Fitting a minibinder to a DUF2505 protein

How can a small helical protein cover a greasy surface while also accommodating the charges and backbone groups around it? That is the problem posed by this site on the DUF2505 domain-containing protein from Actinobaculum suis, where leucines, valines and prolines lie alongside lysines and arginines.

The target sequence, which may be one domain of the protein: MQISHTYTVEAEPAAVLDALLSTELNTARMEKFSISDYEFNTDGAQATLDITVAADRLPKTVGKLLRSGAQATLTMRREDDVVHLEVSTKVPVKVELTLRVAPQVDGTTSAVQATGEVSVNMPLIGSKIEDAVSQRAARALESDAALIAKVAASK

The starting 86-residue binder: SIREKLVSAYYELKDGKDLSKEEKIKAAINFLYYSLMLEKEGEFDDSVDKLLDEFIPELKKFSKENGISFAFFQYTALLMYIAMLN

The predicted pose of the binder on its target:
């Protein structure tokens, strides 16, 4: 399923791009989702965020079925005014996004254009799950805008 | 009620002799969905927990008998949970 979503960040493009790969933003994301078991690594041009959620931290419905818990890896790579973002899991779900950051007319705020796709390689329900995951991805991107602005302002 | 739908979905999977394979897959998915809804609403009590414990072996049996990977249901439950987050 394709994603196309645009949102505004109250920061200049360079500050938005720096924030996206920053320890500050990625730590704030984990705090927002109450995730304490993660490892973040960056060299400034590439970043990885490795997340683990233990089974006893999941709802009983999920944790009793999935005793190994849930793991995800977020990778980011910056290329000029673009950040390539991939979420991969042991579940047959992949999210691939390109975030293009451009100045708005006022020159002090940015438009972020997120385009890409969600693929769920599961028979029978794949398209329905793709739709739900795509809507969650869009909401996650919008909630990210305020965090990015905070991180950008603190620099 | 959501609890009544949960119990109905359980018996459709376990005892639904006139249901097709696809209808039983839907019943299993519905059970997982209603169980998650009860957890989200704070209505996952001991009786729901016990029914979930009885459901899991029935789901494993159904999966094995019909050549369906149990991982399909594990991933479906996780993805439905993720879809319910704000």

All structures and outcomes here come from computed predictions, not from measurements of binding. Each round makes one or more swaps in the parent sequence, the best binder so far, and swaps carry forward only if the design ranks better.

Round 1. What does I56Y do in the binder's third helix, where Ile56 rests against target Lys64 and Leu65?

Result: The swap is predicted to be tolerated. Tyrosine keeps both contacts and adds a hydrogen bond to the backbone of target Thr61, with no net benefit.

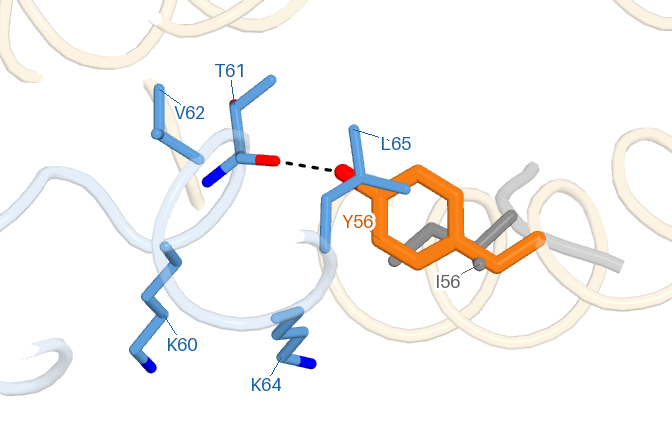
I56Y, with the old side chain in gray, the new one in orange, and target residues including Thr61, Lys64 and Leu65 in blue. Dashes in these pictures mark polar contacts in a single prediction; the text counts only contacts that most of the models share.

Round 2. Leu85, in the binder's tail, hydrogen-bonds through its backbone to target Arg136. How does L85Q fare?

Result: The ranking is about the same. Gln85 only grazes that arginine, suggesting that the bond is dispensable.

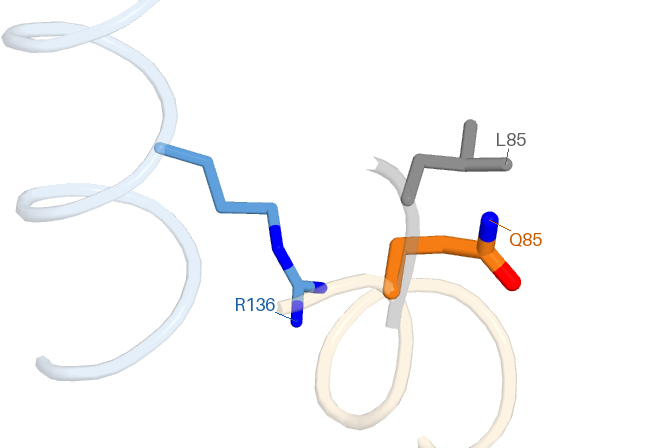
L85Q beside target Arg136.

Round 3. What follows from Y81H in the fourth helix, where binder Tyr81 lies against target Pro59 and Val62?

Result: The design ranks better, and His81 enters the parent sequence. It touches the same two residues. The smaller ring may fit more comfortably, but the contacts do not explain the gain.

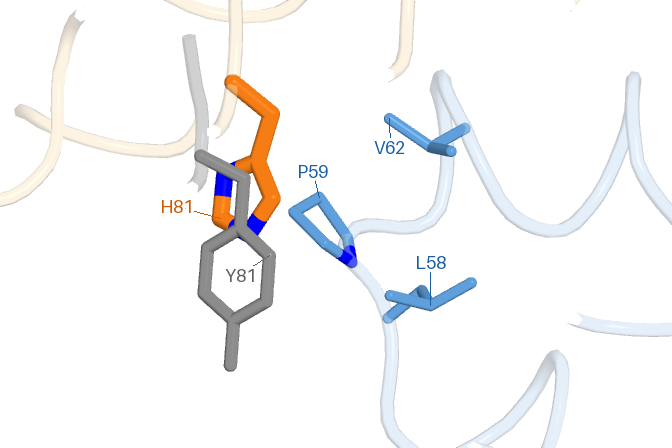
Y81H with target Leu58, Pro59 and Val62.

Round 4. On the same helix, binder Leu78 meets target Val62 and Ala70. What happens with L78K?

Result: It is predicted to be severely damaging. Lysine keeps target Ala70, reaches Leu66 and bonds to the backbone of Gln71, but leaves Val62. Binder Glu39 also loses its bonds to target Thr61. The likely cost is burying a charge among nonpolar side chains, which one hydrogen bond cannot repay.

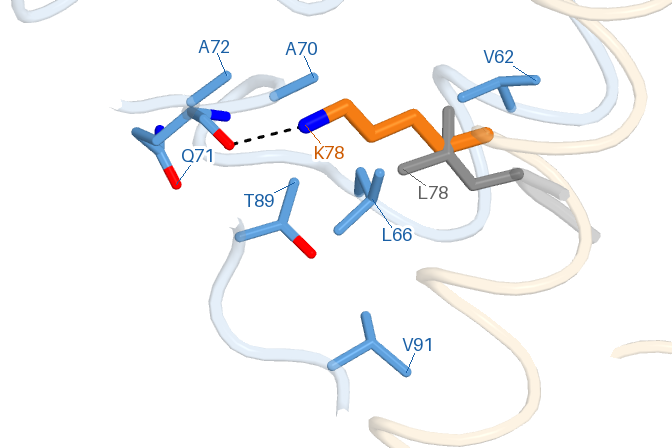
L78K among target Val62, Leu66, Ala70 and Gln71.

Round 5. What about A77E, one position earlier, where binder Ala77 just brushes target Val62 and Leu65?

Result: This ranks worse. Glutamate presses against target Thr61 and Val62 and hydrogen-bonds to the threonine, which loses its bond with binder Ser35 and its contact with binder Leu36. A larger, charged group probably crowds this spot.

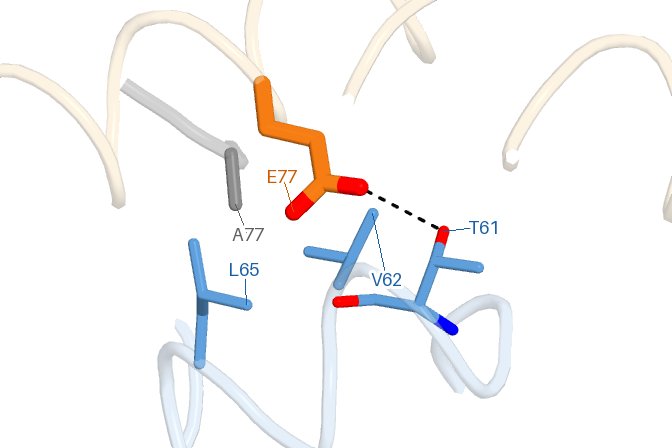
A77E with target Thr61, Val62 and Leu65.

Round 6. Binder Glu39, in the second helix, lies along target Pro59 and Lys60, bonding to the backbone of Lys60 and Thr61 and to the Thr61 side chain. How does the shorter acid of E39D compare?

Result: The two rank about level. Aspartate retains only the bond to the target Lys60 backbone. New contacts elsewhere, such as binder Phe70 with target Leu65, may compensate.

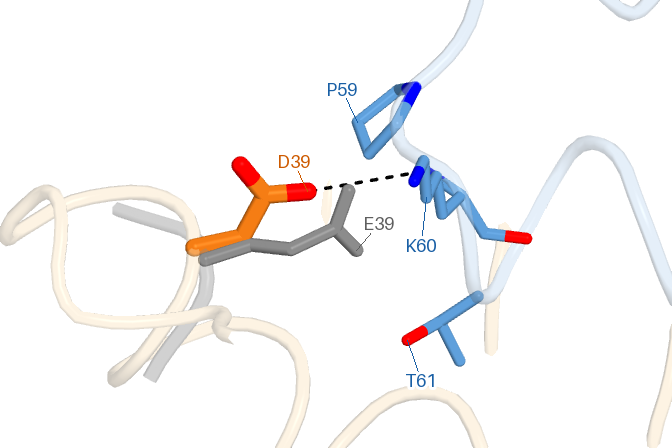
E39D near target Pro59, Lys60 and Thr61.

Round 7. Besides changing Glu39, E39Q+D49N+L79A replaces third-helix Asp49, salt-bridged to target Lys60 and Lys64, and fourth-helix Leu79, nestled among target Val91, Val93, Met122 and Ile129. What is the combined effect?

Result: The set is predicted to be damaging. Gln39 keeps most contacts, Asn49 trades its salt bridges for a hydrogen bond to target Lys64, and Ala79 reaches only target Ile129. Lost nonpolar packing is a plausible cause, though no swap is isolated.

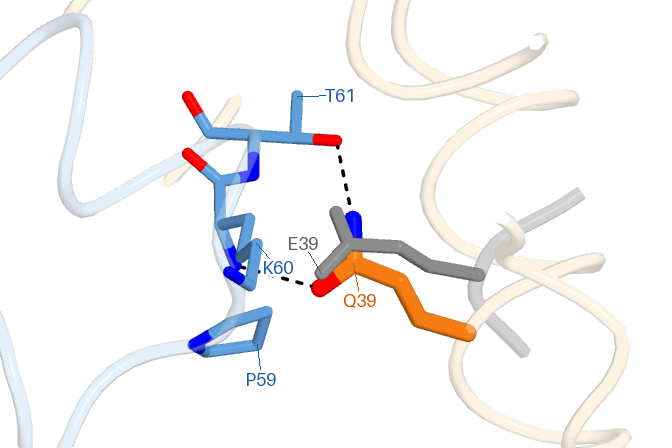
E39Q near target Pro59, Lys60 and Thr61.

Round 8. Target Leu65 is touched by binder Leu32 in the second helix and, faintly, Leu59 in the third. Binder Gln74, in the fourth, bonds to its backbone and contacts both it and target Leu66. Where does L32I+L59Q+Q74L land?

Result: It ranks worse than the parent sequence. Packing at the swapped positions persists, but the backbone bond disappears and binder Ile56 loses target Leu65. The blame cannot be assigned to one swap.

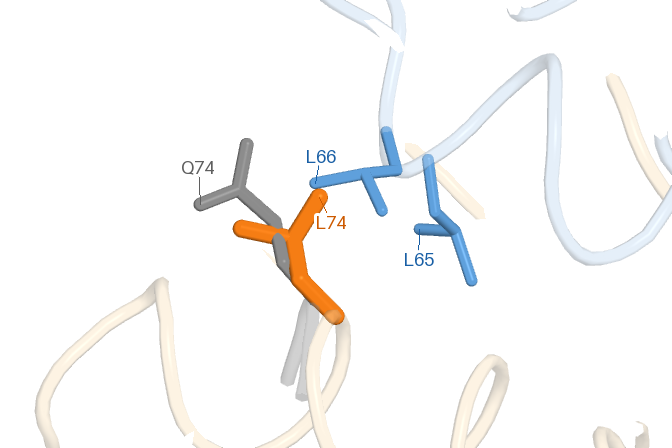
Q74L beside target Leu65 and Leu66.

Round 9. What does Q74E do alone, at that same contact with target Leu65 and Leu66?

Result: It is predicted to be tolerated. Glutamate also keeps the packing and drops the backbone bond, so losing that bond is unlikely to explain the previous round by itself.

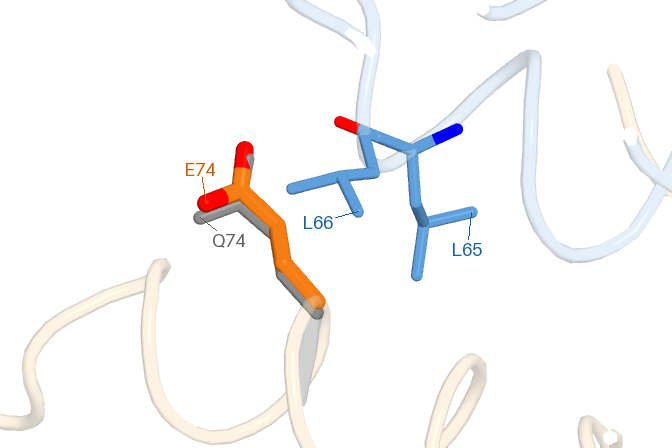
Q74E beside target Leu65 and Leu66.

Round 10. Binder Glu12, in the first helix, has no lasting contact with the target. What comes of E12A?

Result: The ranking hardly moves. Alanine likewise stays clear of the target, while the binder's contacts with target Arg136 shuffle slightly.

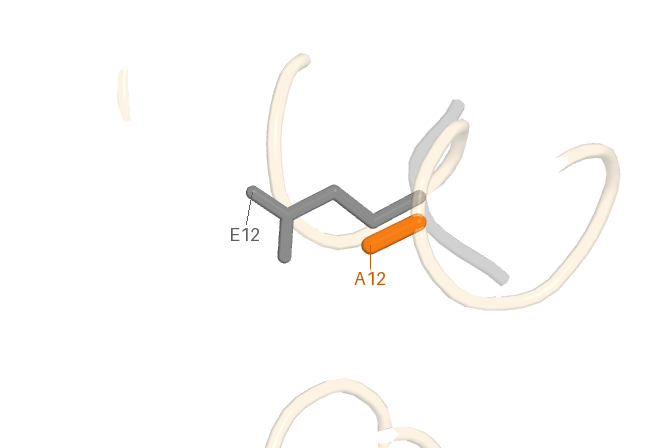
E12A, with no target residue close enough to draw.

Round 11. E39G removes the binder side chain that engages target Pro59, Lys60 and Thr61. How does the design respond?

Result: It holds about level, although glycine makes no steady target contact. Glutamate's hydrogen bonds may be worth little more than the bonds to water they replace.

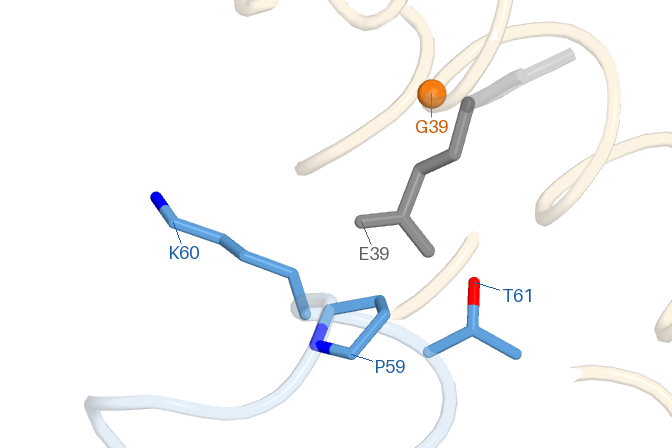
E39G near target Pro59, Lys60 and Thr61.

Round 12. What does F72Y do in the fourth helix, where binder Phe72 leans on target Met122?

Result: It is predicted to be advantageous and is carried forward. Tyrosine keeps that contact, adds target Pro123 and hydrogen-bonds to its backbone, while binder Ile29 gains target Ile125. The added hydroxyl probably anchors this target loop without sacrificing ring packing.

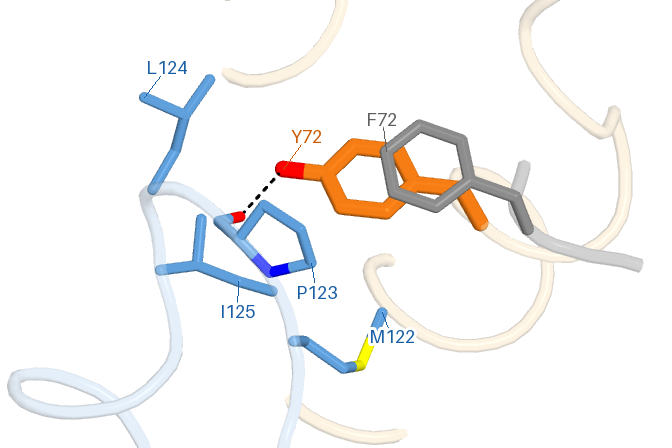
F72Y with target Met122, Pro123, Leu124 and Ile125.

Round 13. A turn further along, binder Tyr75 covers target Val91, Pro92 and Met122. What happens when Y75F removes its hydroxyl?

Result: The swap is predicted to be tolerated. Phenylalanine keeps the same partners, so the ring appears to do the work.

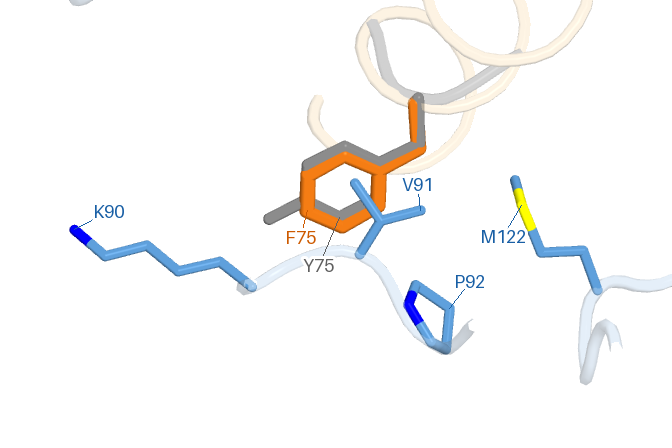
Y75F with target Val91, Pro92 and Met122.

Round 14. In the binder, second-helix Leu36 contacts target Pro59 and Thr61, loop residue Phe44 contacts target Lys60, and fourth-helix Phe70 skims target Leu65. How does L36I+F44Y+F70Y fare?

Result: There is no clear change in rank. Ile36 shifts to target Thr61 and Val62, and both tyrosines behave like the rings they replace. Binder Glu39 loses its bonds to target Thr61, again with little apparent cost.

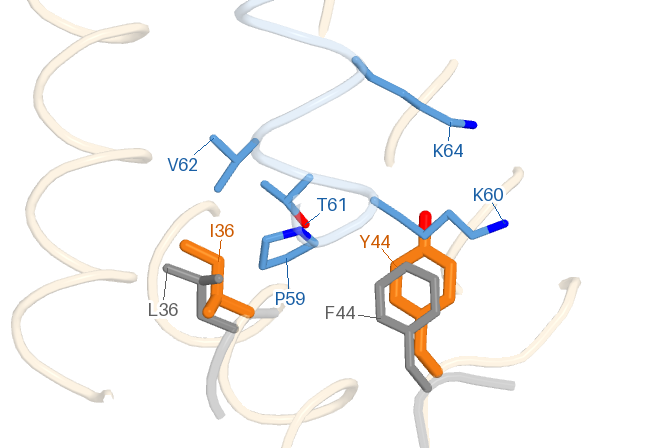
L36I and F44Y with target Pro59, Lys60, Thr61 and Val62.

Round 15. What is the effect of A71K in the fourth helix, where binder Ala71 has no lasting target contact?

Result: The design ranks better, so Lys71 joins the parent sequence. It has no steady target partner either, and the contacts leave the gain unexplained.

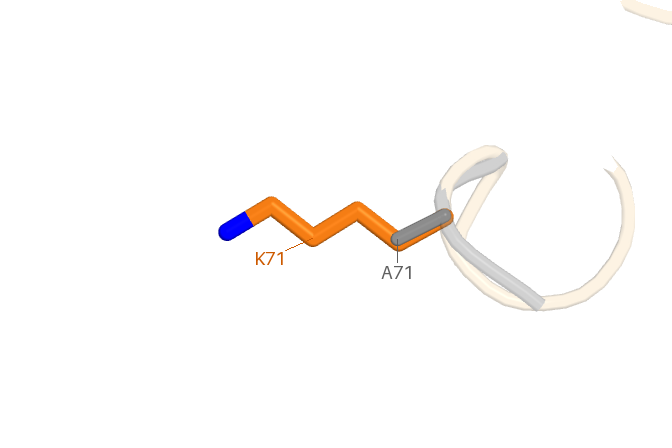
A71K, with no target residue close enough to draw.

Round 16. Binder Ile56 sits against target Lys64 and Leu65, fourth-helix Phe73 lightly touches that leucine, and the binder's Leu85 backbone bonds to target Arg136. What does I56L+F73L+L85F bring?

Result: It ranks far worse. The new residues keep those contacts, while binder Leu79 exchanges target Val91 for Met122. Such modest shifts do not account for so large a drop; disturbed packing within the binder is one possibility.

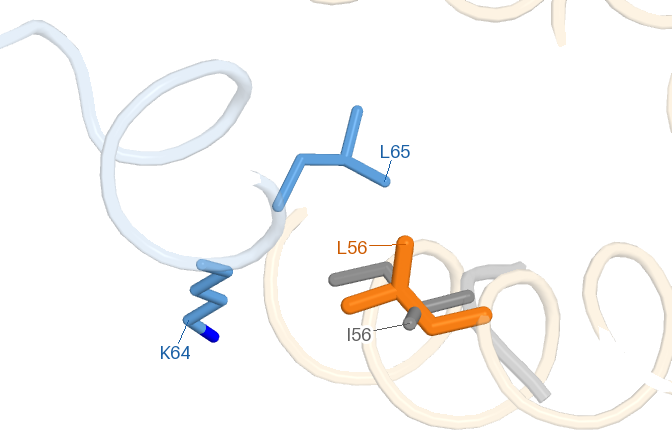
I56L beside target Lys64 and Leu65.

Round 17. In the binder's second helix, Tyr33 has no steady target contact and Ser35 touches and hydrogen-bonds to target Thr61. In the fourth, Ile82 grazes target Arg136. How does Y33E+S35G+I82V compare?

Result: The combination is predicted to be advantageous, and all three swaps are kept. The new residues make little or no target contact, but binder Ile25, Leu32 and Phe70 gain target Leu124, Thr61 and Leu65, respectively. The helices may settle more snugly, though no single swap can take the credit.

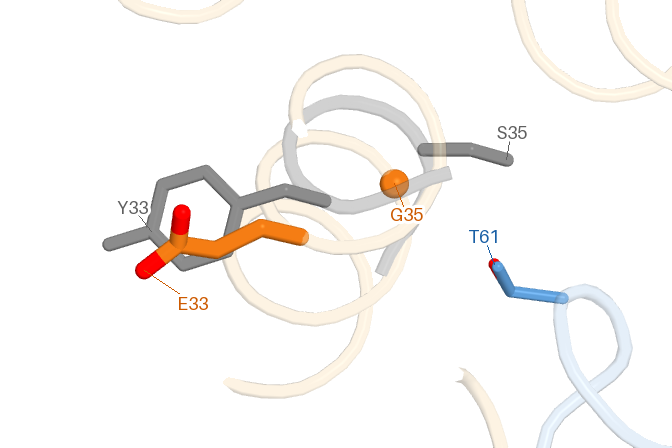
S35G and Y33E with target Thr61.

Round 18. What happens when D49Q neutralizes the binder aspartate paired with target Lys60 and Lys64?

Result: It is predicted to be tolerated. Glutamine hydrogen-bonds to the first lysine and lies against the second, so the charge seems optional. That makes L79A the likelier culprit in round 7, without proving it.

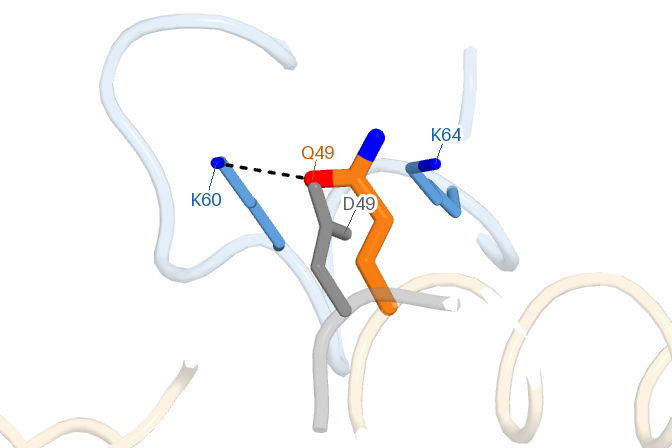
D49Q with target Lys60 and Lys64.

The best design overall carries Y33E+S35G+A71K+F72Y+Y81H+I82V. It ranks far better than the start, and its interface is predicted with confidence.

Its sequence: SIREKLVSAYYELKDGKDLSKEEKIKAAINFLEYGLMLEKEGEFDDSVDKLLDEFIPELKKFSKENGISFKYFQYTALLMHVAMLN

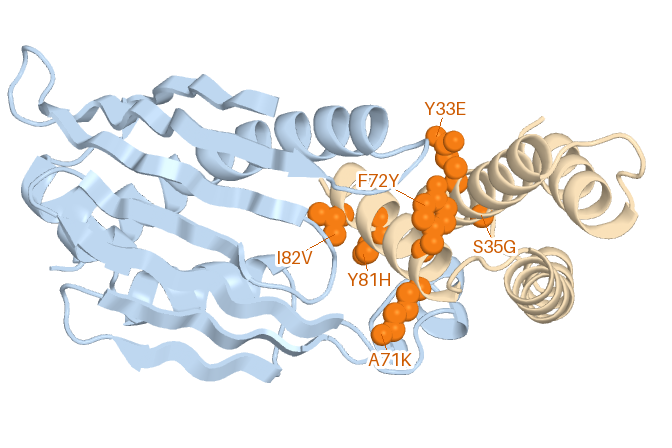
The final complex, with the target in pale blue, the binder in pale orange, and side chains that differ from the start as orange spheres.

What does this target want from a binder? The predictions favor a largely nonpolar face on the fourth helix, with Leu78 against target Val62, Leu66 and Ala70, and Leu79 against target Val91, Val93 and Ile129. Around these, they accept tyrosine or phenylalanine at binder position 75, prefer histidine to tyrosine at 81, and prefer tyrosine to phenylalanine at 72, where it can bond to the target's backbone. Nonpolar side chains at binder positions 25 and 29 meet target Leu124 and Ile125, while those at 32, 56 and 70 surround target Leu65.

The polar contacts appear more forgiving, as binder positions 39, 49 and 74 each give up hydrogen bonds or salt bridges at little predicted cost. The predictions also favor binder Lys71 and, as a group, Glu33, Gly35 and Val82, despite their scant contact with the target. They argue against lysine at 78 or glutamate at 77, where a charge meets nonpolar target surface, and less certainly against shrinking Leu79. They also discourage I56L+F73L+L85F, a reminder that keeping side chains nonpolar does not guarantee a fit.